# Mutations at the interface between an antibody Fv and a STAS/SEC14 domain-containing protein

The target was a STAS/SEC14 domain-containing protein from Myxococcota, possibly a single domain of it.

Target sequence: MALRARFQGHLDAAEGARAADAFAERLAEATPPVAVIFDVREMSGYDSGARKAWQERLWPLRKRIASIRLRGGTPIVRMGGTTLGMLLGIRVHTE

Starting Fv, with heavy (H:) and light (L:) chains each numbered sequentially: VH: EVQLQQSGPELVKPGASVKISCKASGYDFTDSQMNWVKQSHGKNLEWIGLIRVYDGSTRYNQKFKGKATLTVDKSSRTAYMELLSLTSEDSAVYYCARGAIDVNFFAVWGAGTTVTVSS VL: DIQMTQTTSSLSASLGDRVTISCRASQDIKKMLHWYQQKPDGTVNLLIFYVSSLRSGVPSRFSGSGSGTDYSLTISNLEQEDIATYFCQQDNSSPLTFGGGTKLEIK

The two are predicted to dock like this:
Amino acid sequence: MALRARFQGHLDAAEGARAADAFAERLAEATPPVAVIFDVREMSGYDSGARKAWQERLWPLRKRIASIRLRGGTPIVRMGGTTLGMLLGIRVHTE
Amino acid sequence: EVQLQQSGPELVKPGASVKISCKASGYDFTDSQMNWVKQSHGKNLEWIGLIRVYDGSTRYNQKFKGKATLTVDKSSRTAYMELLSLTSEDSAVYYCARGAIDVNFFAVWGAGTTVTVSS
Amino acid sequence: DIQMTQTTSSLSASLGDRVTISCRASQDIKKMLHWYQQKPDGTVNLLIFYVSSLRSGVPSRFSGSGSGTDYSLTISNLEQEDIATYFCQQDNSSPLTFGGGTKLEIK
Repeated sequence: MALRARFQGHLDAAEGARAADAFAERLAEATPPVAVIFDVREMSGYDSGARKAWQERLWPLRKRIASIRLRGGTPIVRMGGTTLGMLLGIRVHTE
Repeated sequence: EVQLQQSGPELVKPGASVKISCKASGYDFTDSQMNWVKQSHGKNLEWIGLIRVYDGSTRYNQKFKGKATLTVDKSSRTAYMELLSLTSEDSAVYYCARGAIDVNFFAVWGAGTTVTVSS
Repeated sequence: DIQMTQTTSSLSASLGDRVTISCRASQDIKKMLHWYQQKPDGTVNLLIFYVSSLRSGVPSRFSGSGSGTDYSLTISNLEQEDIATYFCQQDNSSPLTFGGGTKLEIK
């Protein structure tokens, strides 16, 4: 099963936490294994609190995730996504 | 929307058995697990066990092995709990509660079924 | 079995207050901790899963925190509809276990 999230602009800590809550609820309901796809083509950046919120929310559900793919992204955004995958123990593929 | 519809209240004598139903709608029933929870005296919640709908496999709280039997009927999208050899200690409200496969928080609860065991 | 303790069984507060409900596990539950609200009519709703994740549709005045053995649920700006009993539940180990509940009343 594939689960997608699309990001636009700058992701601050509060918005990042709300988005992470919504995604975690979808991930909990999804049939594993789940292929996660982050569309970051229009993402300009993120606060460190947003990345931390996503890591915290996905951690208890990490075994449901088979892979993470990043579509697009600036070097900073891509580093954020690969750091998230590393902290979850999940391989990240960039496109 | 996900809904769980439980059967109505039961007044039964000690030593009898009762079978409580929980009919599910609004989701893929086979891709879920049904939990059962006992509430005593309007207060204490105890997990009884779960049944995975796909394969009918069960896990029970050891306290309820021999007391409760969990089954499902996929065609009617109904989960059942049978309580055996009823005593006054079995008087409680019993809830069914749905979780996704291998997810052990309960996103949707039934309204509860009151079982009263009177001597 | 993992025992979940909510030492406060009943709590009175005023509208608009900030209240905190505590839940303690007998051993580390690795943030596998969820919160439920039971309304006076018996209706049970999931509020928070995995310590801090707010279920969609739950007001943002609800929040959760904690780690290890110590967890809490905070309700800011208390409203009349928040009259309920609140339960924590762990899923780190079988059997799944609940705290004894904290009944919240508005004075």

All structures and effects on binding described here were computed by structure prediction, and none was measured in a laboratory.

## Light-chain contacts with target E25 and the CDR-H3 backbone

L:S56V, in CDR-L2, strongly underperformed the starting design in silico, leaving that design as the baseline. The serine had hydrogen-bonded to target E25 through both its backbone and its side chain. Valine has no hydroxyl to offer a carboxylate, which may explain why the variant could not be placed reliably on the target.

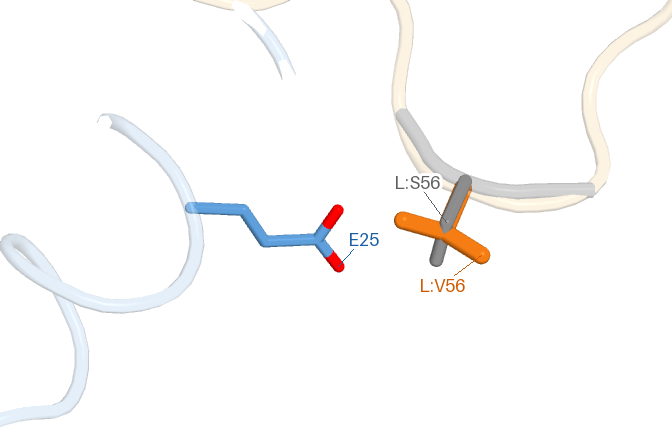
L:S56V overlaid on the baseline pose near target E25, with the old side chain in gray, the new one in orange and the target in blue. Each close-up shows one of several predicted models, with close polar atoms joined by dashes; the text counts only contacts that most of the models share.

The predicted effect of H:I101V, in CDR-H3, was negative. The isoleucine had formed a backbone hydrogen bond with target R64, whereas the valine variant had no dependable binding geometry. Valine retains the same backbone groups, so this contact alone did not explain the result.

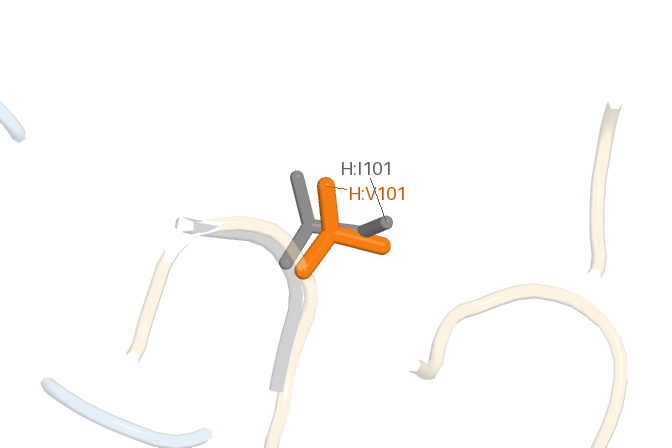
H:I101V, with no target residue near enough to be shown.

The framework mutation L:F49L had a large negative predicted effect. The phenylalanine had rested against A24 and E25 on a target helix, and with leucine the placement of the Fv became uncertain. A broad, flat ring probably covered this surface better than a smaller, branched side chain could.

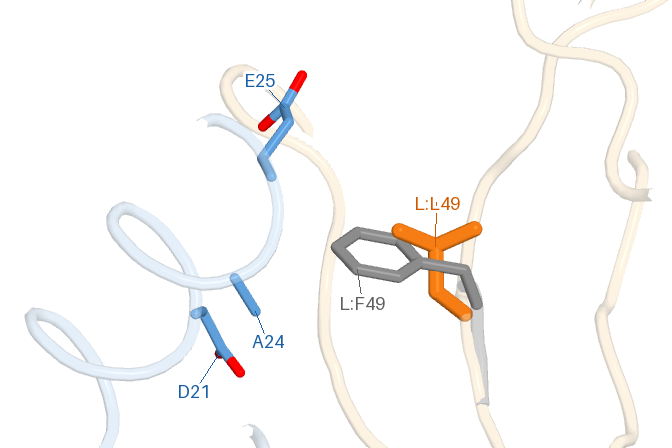
L:F49L superimposed on the baseline pose, with target D21, A24 and E25.

## Contacts from target D21 to T31

H:D31N + L:L54K, in CDR-H1 and CDR-L2, outperformed the baseline in silico, and both mutations were carried forward. The hydrogen bond from H:D31 to target T31 and the backbone hydrogen bond from L:L54 to target D21 both faded to marginal contacts, and L:S53 lost its hydrogen bond to D21. These losses did not account for the gain. Removing a negative charge and adding a positive one may have suited a target surface bearing D21, E25 and E29, but neither mutation was tested alone.

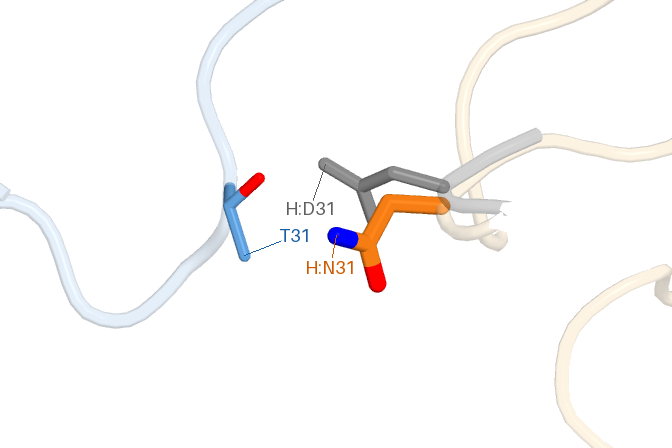
H:D31N beside target T31.

H:A107F, in CDR-H3, had a positive predicted effect and joined the baseline. Alanine had only grazed target E29, while phenylalanine lay against both A28 and E29. In addition, H:N31 settled against target T31, and H:F105 gave up its packing against target A28. The ring plausibly filled space along the helix that a methyl group could not reach.

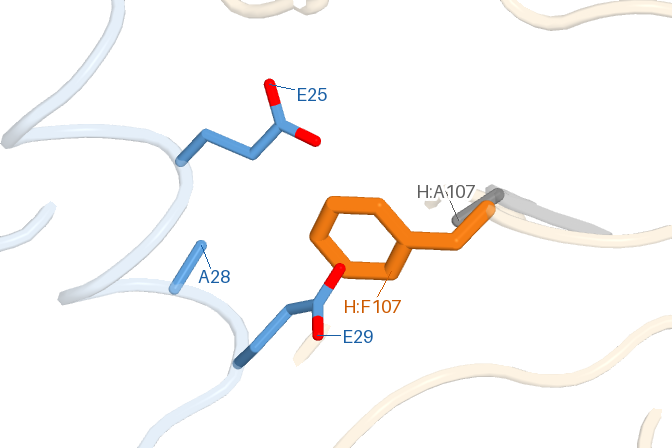
H:A107F with target E25, A28 and E29.

## CDR-L2 and the target helix from E56 to L61

L:Y50W, in CDR-L2, underperformed by a wide margin in silico. Tryptophan contacted target P60 and L61 just as tyrosine had, so the contacts offered no explanation. The larger ring system may have fitted this site less well.

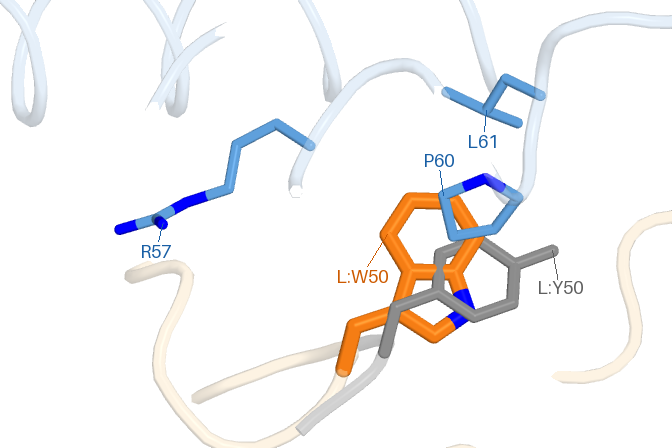
L:Y50W with target R57, P60 and L61.

For L:S52V, in the same loop, the predicted effect was positive, and the variant became the baseline. Serine had made only glancing contact with target D21 and R57, whereas valine packed against E56 and R57. Both target residues are charged at their tips but have nonpolar stems, which probably gave the valine methyl groups a suitable surface.

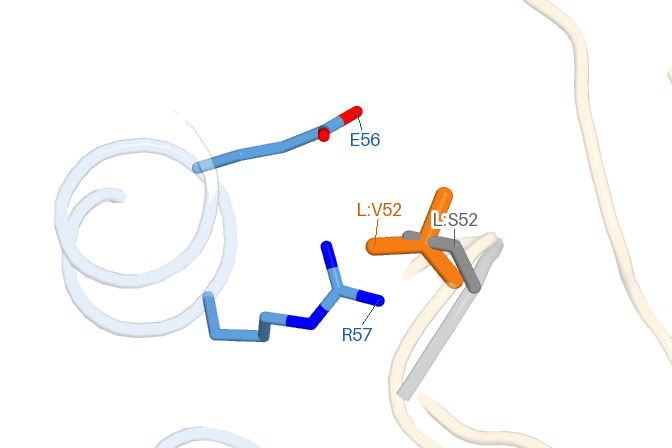
L:S52V with target E56 and R57.

L:F49I + L:Y50L, spanning the junction of the framework and CDR-L2, greatly underperformed this baseline in silico. The two rings had covered target A24 and E25 on one side and P60 and L61 on the other, and the aliphatic pair yielded no trustworthy arrangement of the complex. The two effects could not be separated, but together with L:F49L the result suggested that hydrophobicity alone was insufficient here.

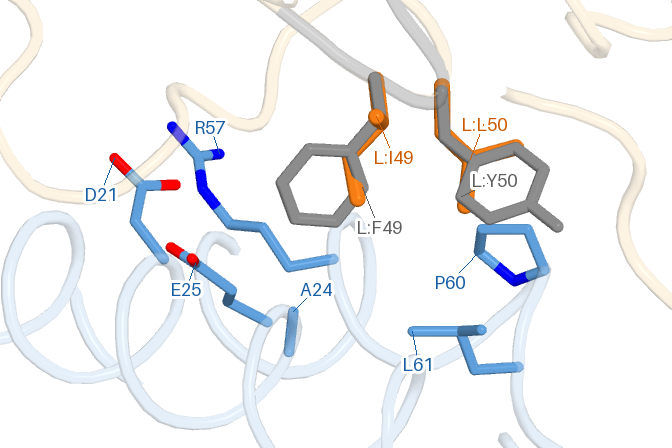
L:F49I + L:Y50L overlaid on the baseline pose, with target D21, A24, E25, R57, P60 and L61.

## CDR-H3 and neighboring CDR-L2 contacts

Adding a ring hydroxyl through H:F107Y had a negative predicted effect. Packing shifted from target A28 and E29 to E25 and E29, and the tyrosine hydrogen-bonded to E25. H:F105 regained its packing against A28, but the baseline's salt bridge between L:R55 and target E25 disappeared. The new hydrogen bond may therefore have come at the cost of a more valuable charge pair.

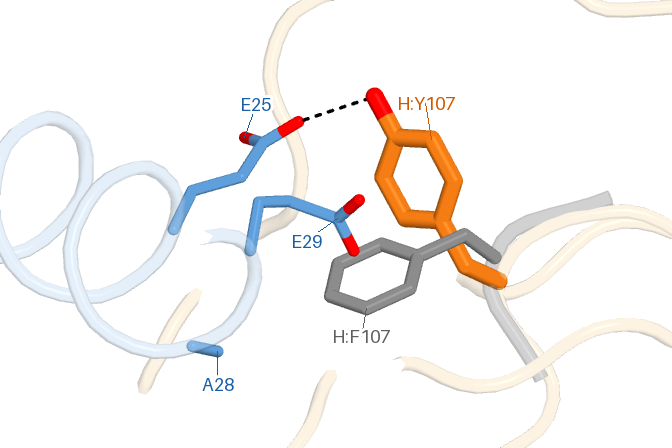
H:F107Y with target E25, A28 and E29.

The CDR-H3 double variant H:I101V + H:F105S underperformed in silico. H:V101 kept the backbone hydrogen bond to target R64, while H:S105 lost the faint contact that phenylalanine had made with target A28. New packing of H:V103 against A28 and of H:F107 against E25 evidently did not compensate. Because H:I101V had been unfavorable alone in an earlier background, the loss could not be assigned to H:F105S.

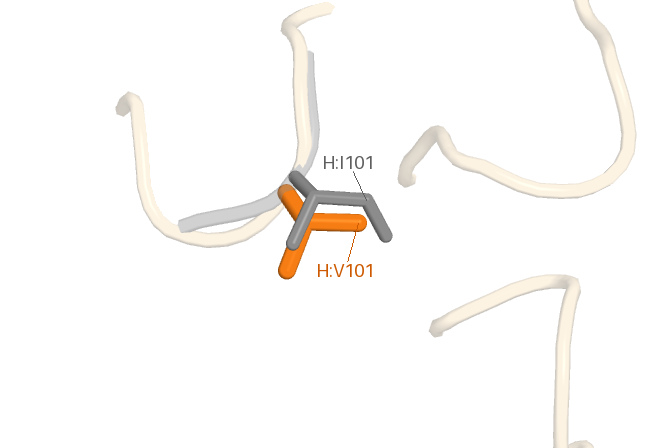
H:I101V in the double variant, with no target residue close enough to appear.

At the base of CDR-H3, the predicted effect of H:R98N was strongly negative. The arginine had formed a salt bridge with target E29 in the starting design but only brushed it in the baseline, and asparagine made no consistent target contact. So small a contact change explained little. Arginine may have mattered through its charge near an acidic surface or by supporting the loop.

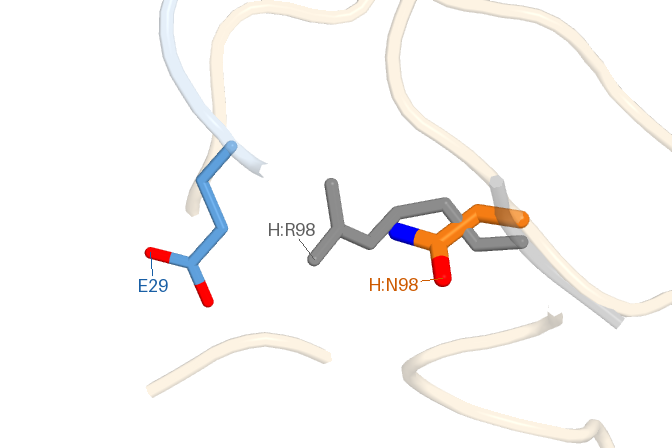
H:R98N near target E29.

H:F107V underperformed the baseline in silico. The smaller valine scarcely reached target E29 and no longer packed against A28, and the salt bridge from L:R55 to target E25 was again lost. This suggested that phenylalanine both filled the site and helped to maintain the neighboring charge pair.

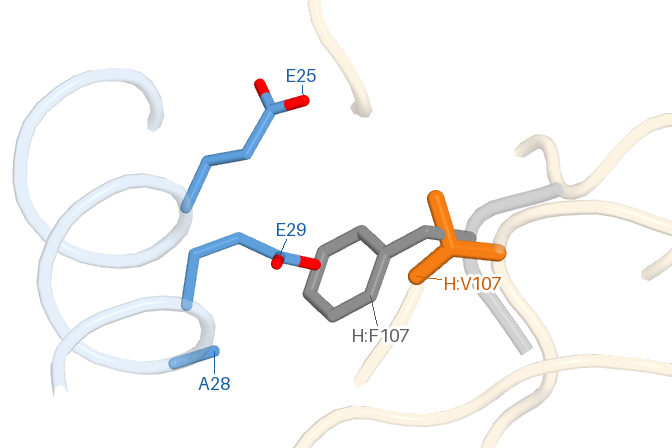
H:F107V with target E25, A28 and E29.

Combining H:F107H + L:S53K produced a large negative predicted effect. In the baseline, H:F107 had covered target A28 and E29, and L:S53 in CDR-L2 had lightly touched target D21, A24 and R57. The variant's orientation was too uncertain for contacts to be assigned. The more polar ring, the longer lysine or both could have been responsible.

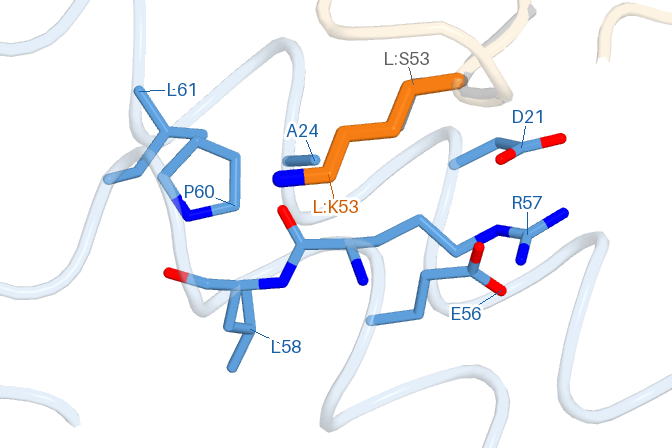
L:S53K superimposed on the baseline pose, with target residues including D21, A24, R57 and L61.

With H:F107W, the predicted effect was negative. Like tyrosine, tryptophan packed against target E25 and E29 instead of A28 and E29, and L:R55 lost its salt bridge to E25. That loss was common to the tyrosine, valine and tryptophan variants, making it a plausible shared cause whether the side chain grew or shrank.

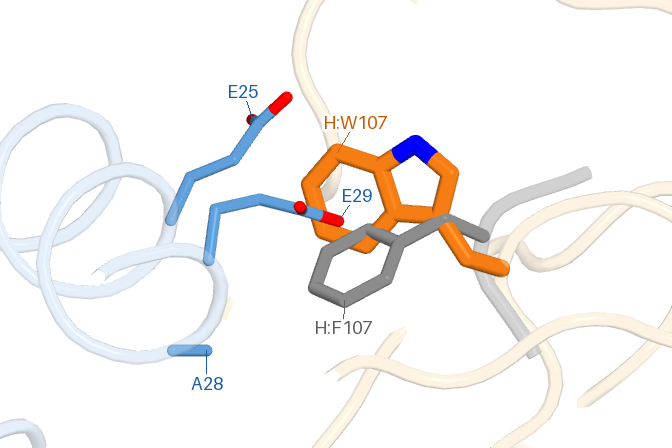
H:F107W with target E25, A28 and E29.

L:S53Y underperformed severely in silico. Where serine had sat lightly against target D21, A24 and R57, tyrosine packed against W59, and the Fv adopted a different pose. The original arrangement probably lacked room for a large side chain here, which would also fit the result for the variant containing L:S53K.

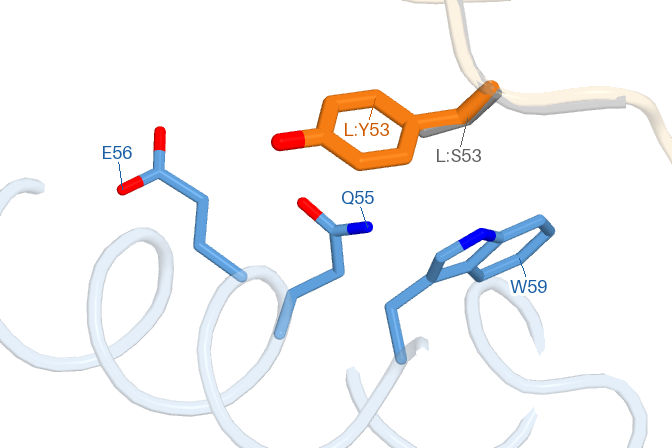
L:S53Y with the baseline Fv overlaid on the variant's pose, showing target Q55, E56 and W59.

## The first residues of CDR-H3

H:R98L had a strongly negative predicted effect. Arginine had been in marginal contact with target E29, and with leucine no reliable complex emerged. Both a polar and a nonpolar neutral replacement were thus costly, consistent with a role for the positive charge or for arginine's shape in organizing the loop.

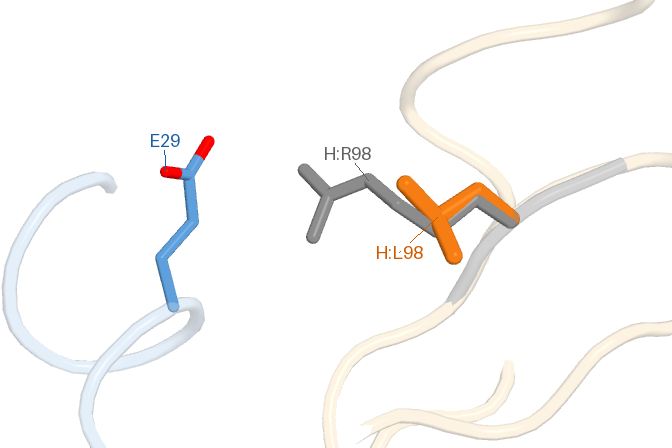
H:R98L overlaid on the baseline pose near target E29.

H:I101G underperformed in silico. Glycine lost the backbone hydrogen bond to target R64 and had no persistent target contact, although H:D102 gained a salt bridge with R64. Since valine had also been unfavorable, the full isoleucine side chain may have helped to hold the loop in shape.

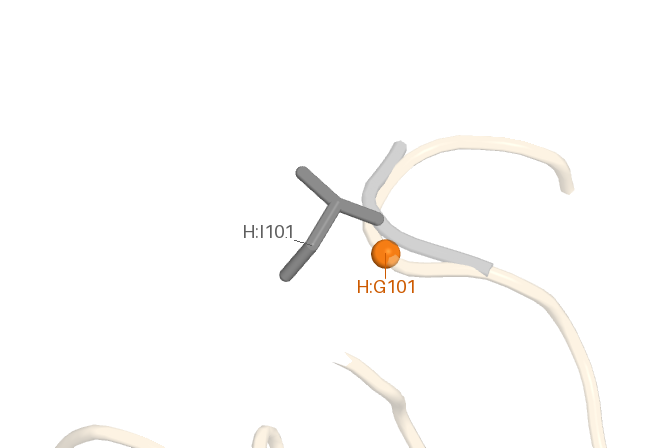
H:I101G, with no target residue within drawing distance.

## The interface as a whole

The best design carried H:D31N + H:A107F + L:S52V + L:L54K. It far outperformed the starting Fv in silico, and its interface was predicted with confidence.

Final sequence: VH: EVQLQQSGPELVKPGASVKISCKASGYDFTNSQMNWVKQSHGKNLEWIGLIRVYDGSTRYNQKFKGKATLTVDKSSRTAYMELLSLTSEDSAVYYCARGAIDVNFFFVWGAGTTVTVSS VL: DIQMTQTTSSLSASLGDRVTISCRASQDIKKMLHWYQQKPDGTVNLLIFYVVSKRSGVPSRFSGSGSGTDYSLTISNLEQEDIATYFCQQDNSSPLTFGGGTKLEIK

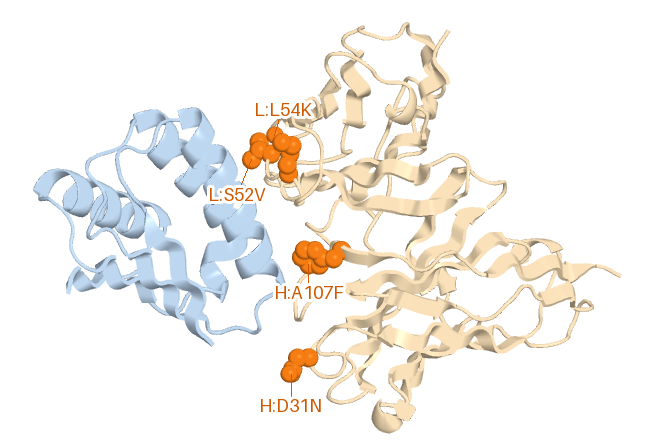
The final complex, with the target in pale blue, the Fv in pale orange and the side chains that differ from the start as orange spheres.

Along the acidic target helix from D21 to E29, the predictions favored polar partners for E25 with aromatic packing beside them. L:S56 supplied hydrogen bonds and L:R55 a salt bridge, while L:F49 covered A24 and E25, H:F107 covered A28 and E29, and H:A100 rested against E29. Arginine was preferred at H:98 despite little direct contact, and H:N31 and L:K54 were favored as a pair.

Along target E56 to R64, the predictions favored a compact hydrophobic residue, L:V52, against E56 and R57, and tyrosine at L:50 against P60 and L61. Isoleucine was preferred at H:101, where the backbone bonded to R64.

The predictions argued against aliphatic replacements at L:49, tryptophan at L:50, bulk at L:53, valine at L:56, neutral residues at H:98 and shorter side chains at H:101. At H:107 they favored phenylalanine over every alternative tried, including a tyrosine that added a hydrogen bond but gave up the salt bridge from L:R55 to target E25.